Nanobody variants against a VOC family protein

The surface this nanobody covers is built mostly from beta strands, which present aromatic and aliphatic side chains alongside several aspartates, with polar loops nearby. It belongs to a VOC family protein from Pseudomonadota.

Target sequence: MDKNNIGDMAWLDLTVDDAESVRDFYQQVIGWKSDSVSMGDYEDFVMLSPKGGDAQAGICHARGGNAELPPVWLPYFLVADIDQAVSAVEQNGGAMVTDIKSMGSDRYVIVKDPAGAHCALYYKG

Starting nanobody (VHH, 115 residues): QLQLVESGGGLVQAGGSMRLSCAASRNIIKGAMGWHRQAPGKQRELVAKIDGDRPNYADSVKGRFTISRDNTKNTVYLQMNSLKVEDTAVYYCAADLPYSGATYWGQGTQVTVSS

Co-folded model of the target and the binder:
């Protein structure tokens, strides 16, 4: 496990009912471009900087494993141990929004801080 | 849409060396890149992956293969030394999109190690 990145904001994701419409909104407003990500019957999007094509964020449909997610931008913060991180959230006035989820060997969870702001805590497996 | 193009494959005698290259059509700073291989009748297997500056290798190639990345050229390399007949396979470049669970694949390049 690479401990040098613990505490970094590693990703930014938005989950919405109509990801194509929202992709188009950000393309028009800030000039992002996109790559499609096949989800079978639908596509989600990786949003890209207009000049260099660097990945900036995901815009995803609220379907499948994402169906329960609120339509707010979620920063992803890297943690060393997801179970310890969840315990610390609960002990410090936060709450879990989802159960712990898996992506391959990776694990993540959506939480709220004491002010009600949302984020994702991400463990790289 | 991200494109990956492999080069450098071919025929080499056992004990020899070969370097594979994979050029990406855009910058993949936040993604991992790597190499998988598939021998005839076998499942595709991870060979090496680099995420940031951190390489990881399959046990069967440790000490013989080296993965490296040149971000100025959007290119990842696999240096293969002390090649064995067992290393014969089609080698595929792979890029994992950040935090999406999706992987992009190149078309593959044949590596054949003769005894």
């Amino acid at each position: 496990m690479d401990k040098n990145n613990i505490g970094d904001m590693a990703w930014l994701d938005l989950t919405v009912d109509d990801a194509e419409s929202v992709r188009d909104f950000y393309q028009q407003v800030i000039g992002w471009k996109s790559d499609s990500v096949s989800m079978g019957d639908y596509e989600d999007f990786v949003m890209l900087s207009p000049k260099g094509g660097d990945a900036q964020a995901g815009i995803c449909h609220a379907r499948g494993g994402n169906a329960e997610l609120p339509p707010v931008w979620l920063p992803y913060f890297l943690v060393a141990d997801i179970d310890q991180a969840v315990s610390a959230v609960e002990q410090n006035g936060g709450a879990m929004v989802t159960d712990i989820k898996s992506m391959g060997s990776d694990r993540y969870v959506i939480v709220k801080d004491p002010a009600g702001a949302h984020c994702a805590l991400y463990y790289k497996g | 849409q991200l494109q990956l193009v492999e080069s450098g494959g071919g025929l080499v005698q056992a004990g020899g060396s070969m370097r594979l290259s994979c050029a990406a059509s855009r910058n993949i700073i936040k993604g991992a890149m790597g190499w998988h291989r598939q021998a005839p009748g076998k499942q595709r297997e991870l060979v090496a992956k680099i995420d940031g500056d951190r390489p990881n290798y399959a046990d069967s190639v440790k000490g013989r293969f080296t993965i490296s990345r040149d971000n100025t050229k959007n290119t990842v390399y696999l240096q293969m030394n002390s090649l064995k007949v067992e290393d014969t396979a089609v080698y595929y470049c792979a890029a994992d999109l950040p935090y999406s669970g999706a992987t992009y694949w190149g078309q593959g390049t044949q590596v054949t190690v003769s005894s």

Numbering is sequential along each chain, with no antibody scheme applied. All structures and binding effects here are computed estimates that experiments have yet to confirm.

At the start, P98 and Y99 of the binder's CDR3 and K30 of its CDR1 gather around target W11. Binder Q1 and R26 hold target D35, while D51 in CDR2 pairs with target K124. Each candidate is one edit of the parent, meaning the best design so far.

R26H weakens predicted binding. In the parent, this CDR1 arginine forms a salt bridge with target D35, lies against target L48 and hydrogen bonds to the backbone of target G53. The histidine candidate cannot be placed reliably, so its contacts are unknown. A shorter, mostly neutral side chain probably cannot replace arginine's reach and charge. R26 stays.

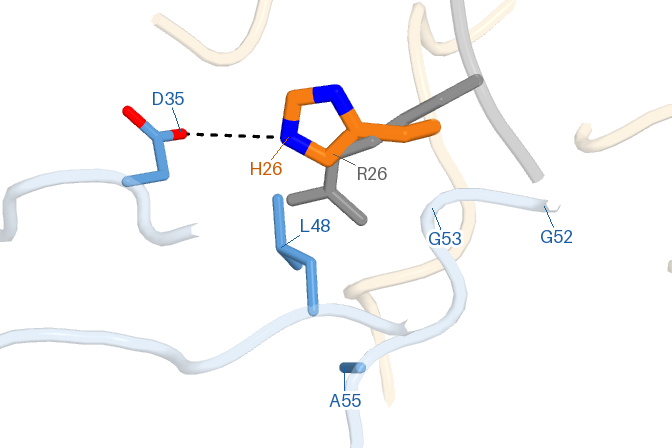
Binder edit R26H, with the old side chain in gray, the new one in orange and target residues including D35, L48 and G53 in blue. Dashes in these pictures mark polar contacts in a single prediction; the text follows the consensus of the predictions, so the two can differ.

Once S100M is made, the modelled interaction with the target is strengthened. The CDR3 serine only grazes target M103, whereas methionine settles against target W11, V37, F45, V46 and G58. A long, flexible, nonpolar side chain suits this patch, and covering it is the likely source of the gain. The pose also shifts: binder N27 gains a backbone hydrogen bond with target A55, binder I28 meets the same alanine, and binder L97 reaches target W11, while binder Y104 loses its hydrogen bond to target S36. This candidate becomes the parent.

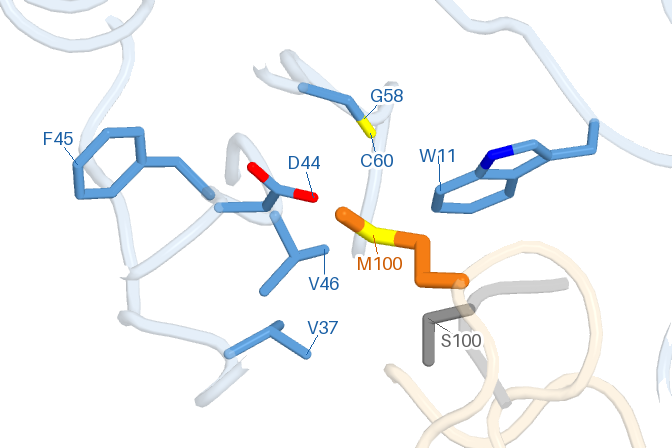
Binder edit S100M beside target W11, V37, F45, V46 and G58.

Y99W is expected to weaken binding. Tryptophan at this CDR3 position touches the same target residues as tyrosine: A10, W11, Y76 and Y122. Elsewhere, binder M100 gains target C60, but the N27 backbone bond goes, as does the packing of binder R26 against target D35 and of binder L97 against target V46. The larger ring may fit only by displacing its neighbours. The parent is unchanged.

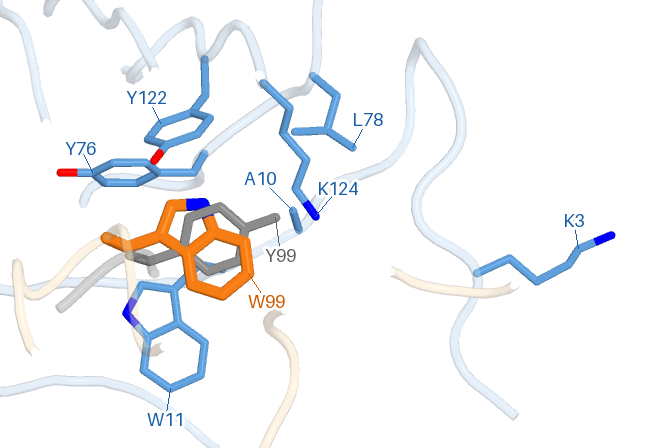
Binder edit Y99W among target A10, W11, Y76 and Y122.

K30Q lowers the computed binding strength. The CDR1 lysine rests on target W11, which glutamine hardly reaches. Binder L97 also leaves that ring and binder N27 loses contacts with target D54 and A55, although binder Y104 picks up target S36 and V37. Lysine's length or charge may help seat the loop, and it is retained.

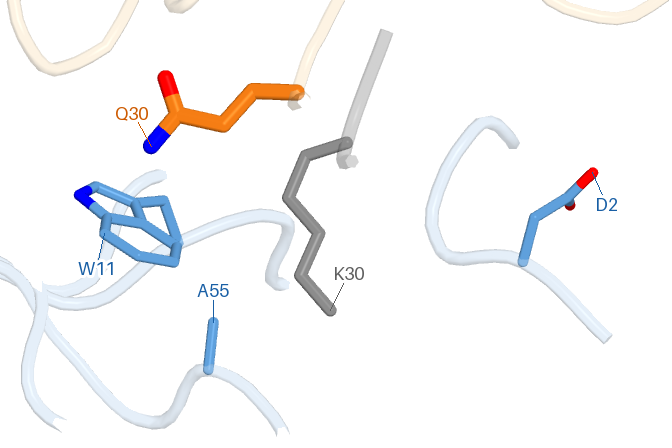
Binder edit K30Q with target D2, W11 and A55.

With D51Y in place, the predicted interaction is undermined. The CDR2 aspartate's salt bridge to target K124 gives way to tyrosine packing against target M1 and K124. Binder P98 gains a backbone hydrogen bond to target Y122, but the N27, I28 and L97 contacts that came with S100M disappear. The added packing appears to be a poor exchange for the charge pair, and the edit is dropped.

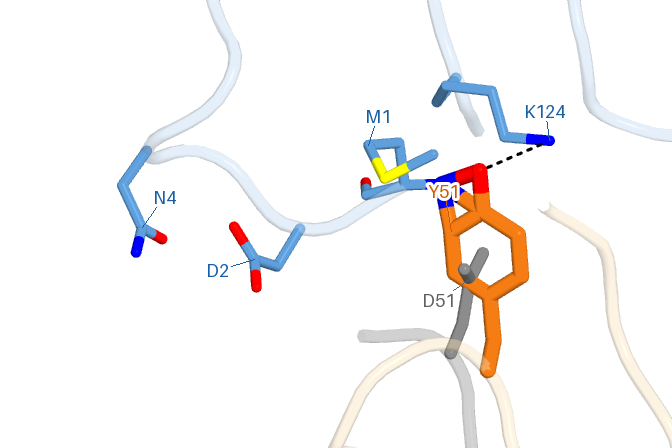
Binder edit D51Y near target M1 and K124.

G52L is expected to leave binding about as it is. This CDR2 glycine brushes target N4, and leucine makes similarly faint contact with target N5 and K124. Binder Q1 loses its backbone hydrogen bond to target D35 at little apparent cost. The position seems too peripheral for a leucine to bury much surface, and the parent keeps its glycine.

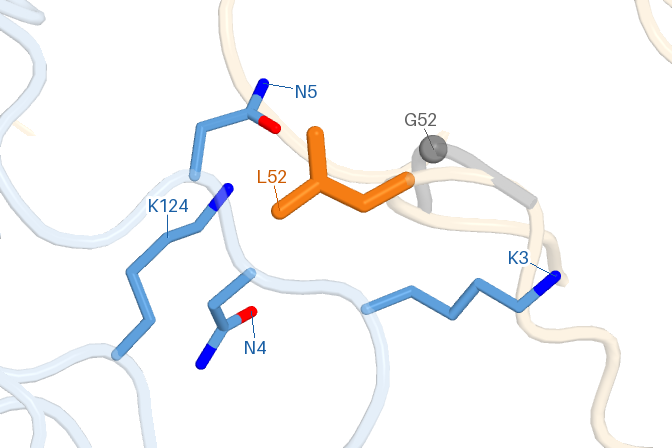
Binder edit G52L near target N4, N5 and K124.

M100V greatly weakens binding in the model. Valine still touches target W11, V37 and V46 but gives up F45 and G58, and CDR1 loses some of its contacts with target D35 and A55. Valine is nonpolar but short and branched near the backbone, which suggests that this patch rewards reach as well as hydrophobicity. Methionine stays.

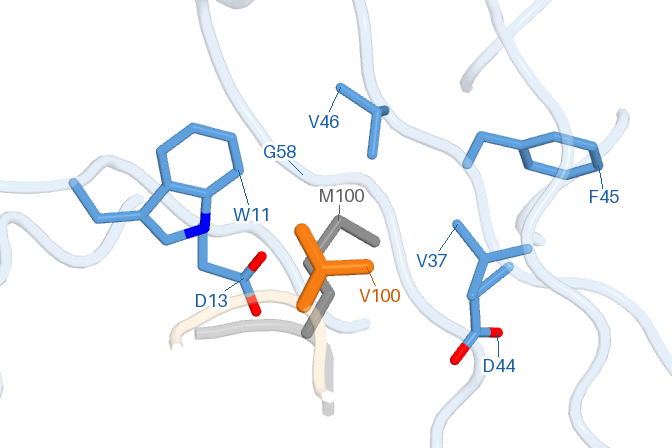
Binder edit M100V with target W11, V37, F45, V46 and G58.

Once D51L is made, the computed interaction is weaker. Leucine is close to aspartate in shape but uncharged, and no lasting contact replaces the salt bridge to target K124. Binder Q1 gains packing against target S36, while CDR1 loosens around target D35 and A55. Together with the tyrosine result, this points to the negative charge as what matters, and D51 remains.

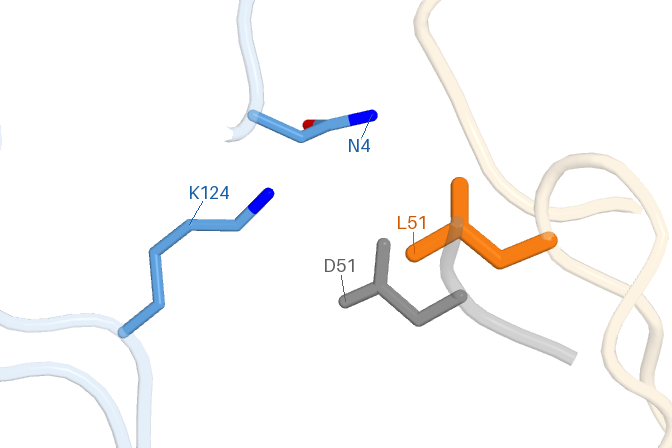
Binder edit D51L beside target N4 and K124.

M100A is expected to weaken binding severely. Of the target patch that methionine covers, alanine reaches only W11. The pose shifts, bringing binder Q1 onto target S36 and binder A102 onto target V37, while binder N27 and I28 release target A55. As with valine, the likely cost is nonpolar surface left uncovered. The candidate is set aside.

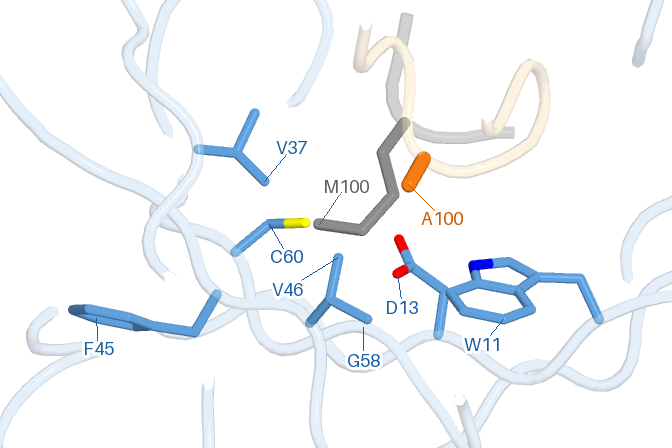
Binder edit M100A with target W11, V37, F45, V46 and G58.

Y99T sharply reduces predicted binding. Tyrosine sits among target A10, W11, Y76 and Y122, but the threonine candidate yields no trustworthy pose to compare with it. A small polar side chain presumably cannot fill this largely aromatic site. The parent keeps Y99.

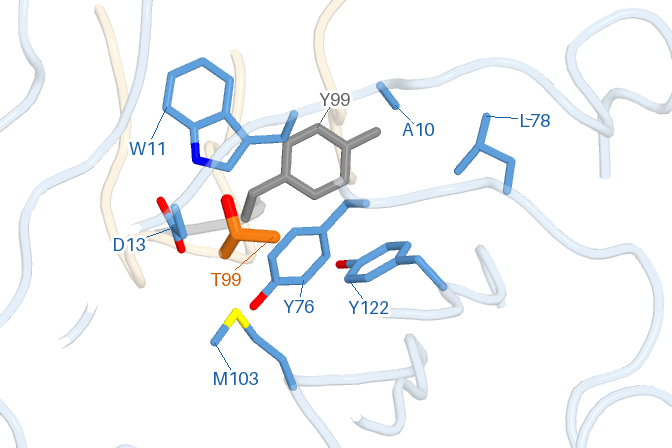
Binder edit Y99T with target A10, W11, Y76 and Y122.

With I28M in place, the modelled interaction is strengthened. The CDR1 isoleucine leans on target A55, while methionine has no persistent target contact. Binder M100 trades target V37 for C60, binder R26 loses packing against target D35, and the backbone bond between binder N27 and target A55 goes. These contacts do not explain the gain, and they caution against blaming earlier setbacks on that backbone bond alone. The parent now carries I28M/S100M.

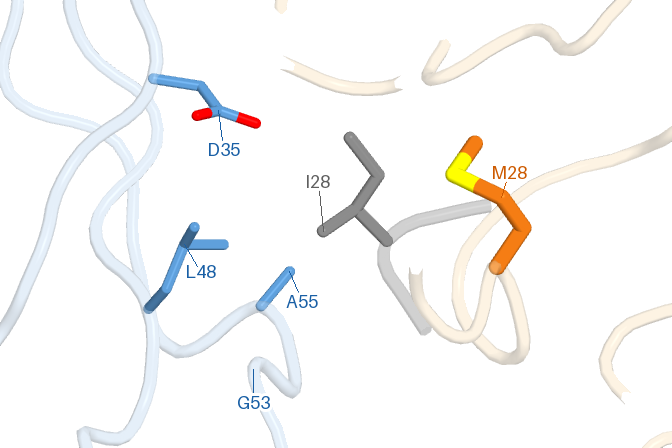
Binder edit I28M near target D35, L48, G53 and A55.

Y99L is expected to weaken binding. Leucine keeps target W11, Y76 and Y122, loses A10 and adds M103. Nonpolar bulk seems to do part of the job, but a flat ring probably fits these aromatic neighbours better than a branched chain does. The edit is not carried forward.

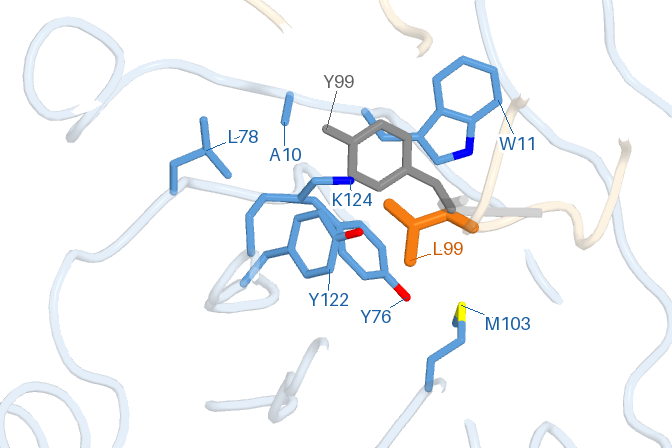
Binder edit Y99L among target A10, W11, Y76, M103 and Y122.

M100F weakens binding in the prediction. Phenylalanine keeps methionine's contacts with target W11, V46, G58 and C60 and adds V37, D44 and F45. Binder Y104 regains its hydrogen bond to target S36, but binder L97 moves off target W11 and V46 onto V37. The rigid ring may crowd its own loop, so touching more of the target need not mean a better fit. M100 is kept.

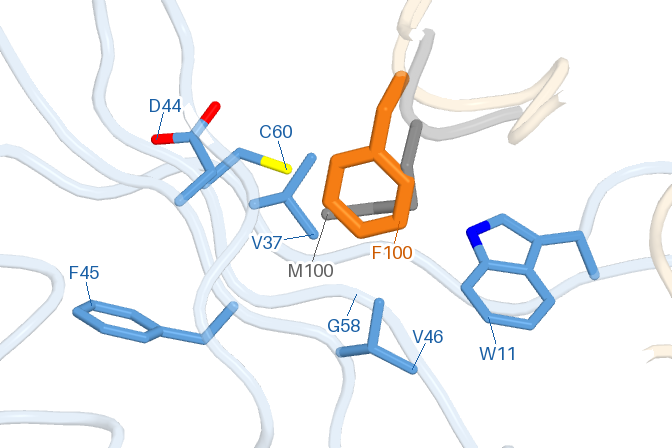
Binder edit M100F with target W11, V37, D44, F45, V46, G58 and C60.

Once K30W is made, the predicted interaction is undermined. In this parent, lysine lies on target W11 and hydrogen bonds to the backbone of target A55, and tryptophan holds neither. The binder shifts, its M28 meeting target A55 and its L97 and M100 meeting target V37. Meanwhile L97 leaves target W11 and V46, and the D51 salt bridge breaks. The bulky ring seems hard to accommodate in the original pose, and lysine stays.

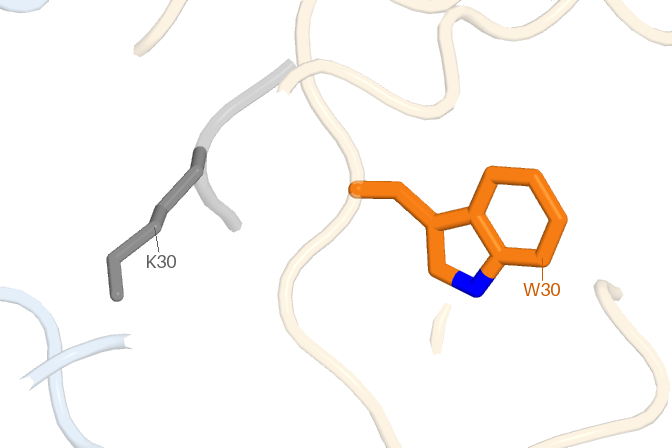
Binder edit K30W, with the old binder laid onto the new pose and no target residue close enough to be drawn.

G31Y is expected to improve binding. This CDR1 glycine makes no stable contact with the target, whereas tyrosine lies against target A55. Binder R26 gains a hydrogen bond to the backbone of target G53, though binder K30 comes off target W11. The new packing may account for the gain, and replacing a glycine may also stiffen the loop. The parent becomes I28M/G31Y/S100M.

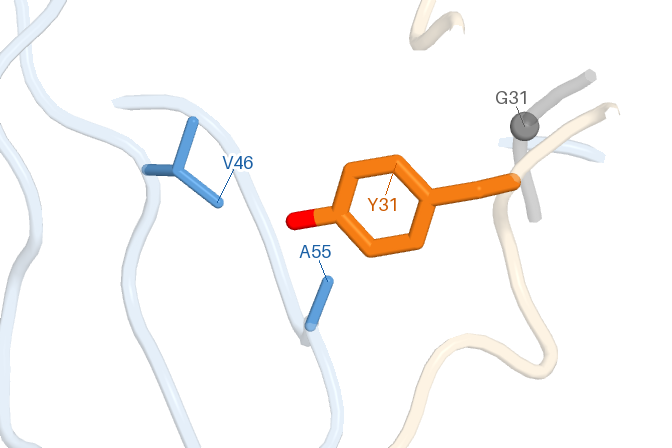
Binder edit G31Y beside target V46 and A55.

Y99F has essentially no effect on predicted binding. Phenylalanine keeps the contacts with target A10, W11, Y76 and Y122, and only the packing of binder Q1 against target D35 is lost. The site appears to need the six-membered ring and to make little use of the hydroxyl. The parent retains tyrosine.

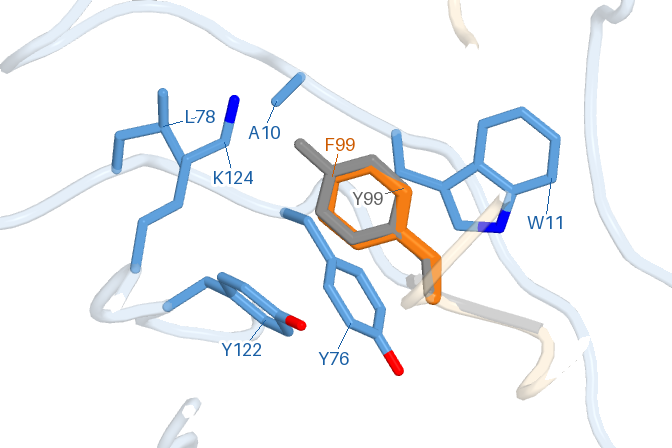
Binder edit Y99F among target A10, W11, Y76 and Y122.

The best design overall is I28M/G31Y/S100M, which is predicted to bind far better than the start.

Final nanobody: QLQLVESGGGLVQAGGSMRLSCAASRNMIKYAMGWHRQAPGKQRELVAKIDGDRPNYADSVKGRFTISRDNTKNTVYLQMNSLKVEDTAVYYCAADLPYMGATYWGQGTQVTVSS

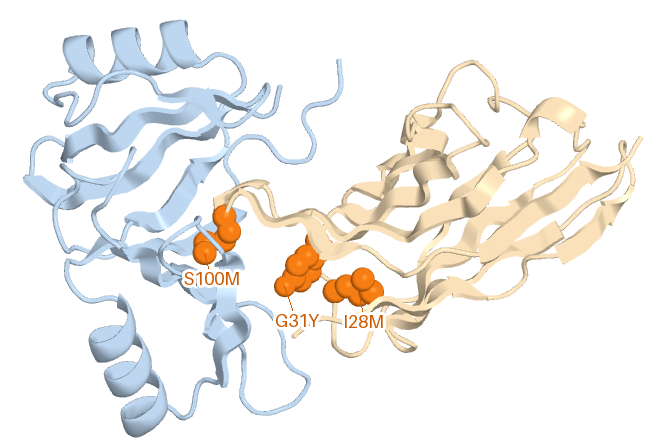
The whole final complex, with the target in pale blue, the binder in pale orange and the side chains changed by I28M/G31Y/S100M as orange spheres.

The predictions favor a binder that surrounds target W11 with nonpolar CDR3 side chains, here L97, Y99 and M100. Position 99 does best with tyrosine or phenylalanine facing target A10, Y76 and Y122. Position 100 does best with a long, flexible methionine reaching target V46, G58 and C60.

Around this core, the models favor keeping the binder's charged residues: R26 for target D35, D51 for target K124, and K30 for the backbone of target A55. They also favor tyrosine at 31 against target A55 and, for unclear reasons, methionine at 28, while binder position 52 tolerates leucine without benefit. They argue against small side chains at 99 or 100 above all, then against tryptophan or leucine at 99, phenylalanine at 100, and the neutral replacements tried at 26, 30 and 51.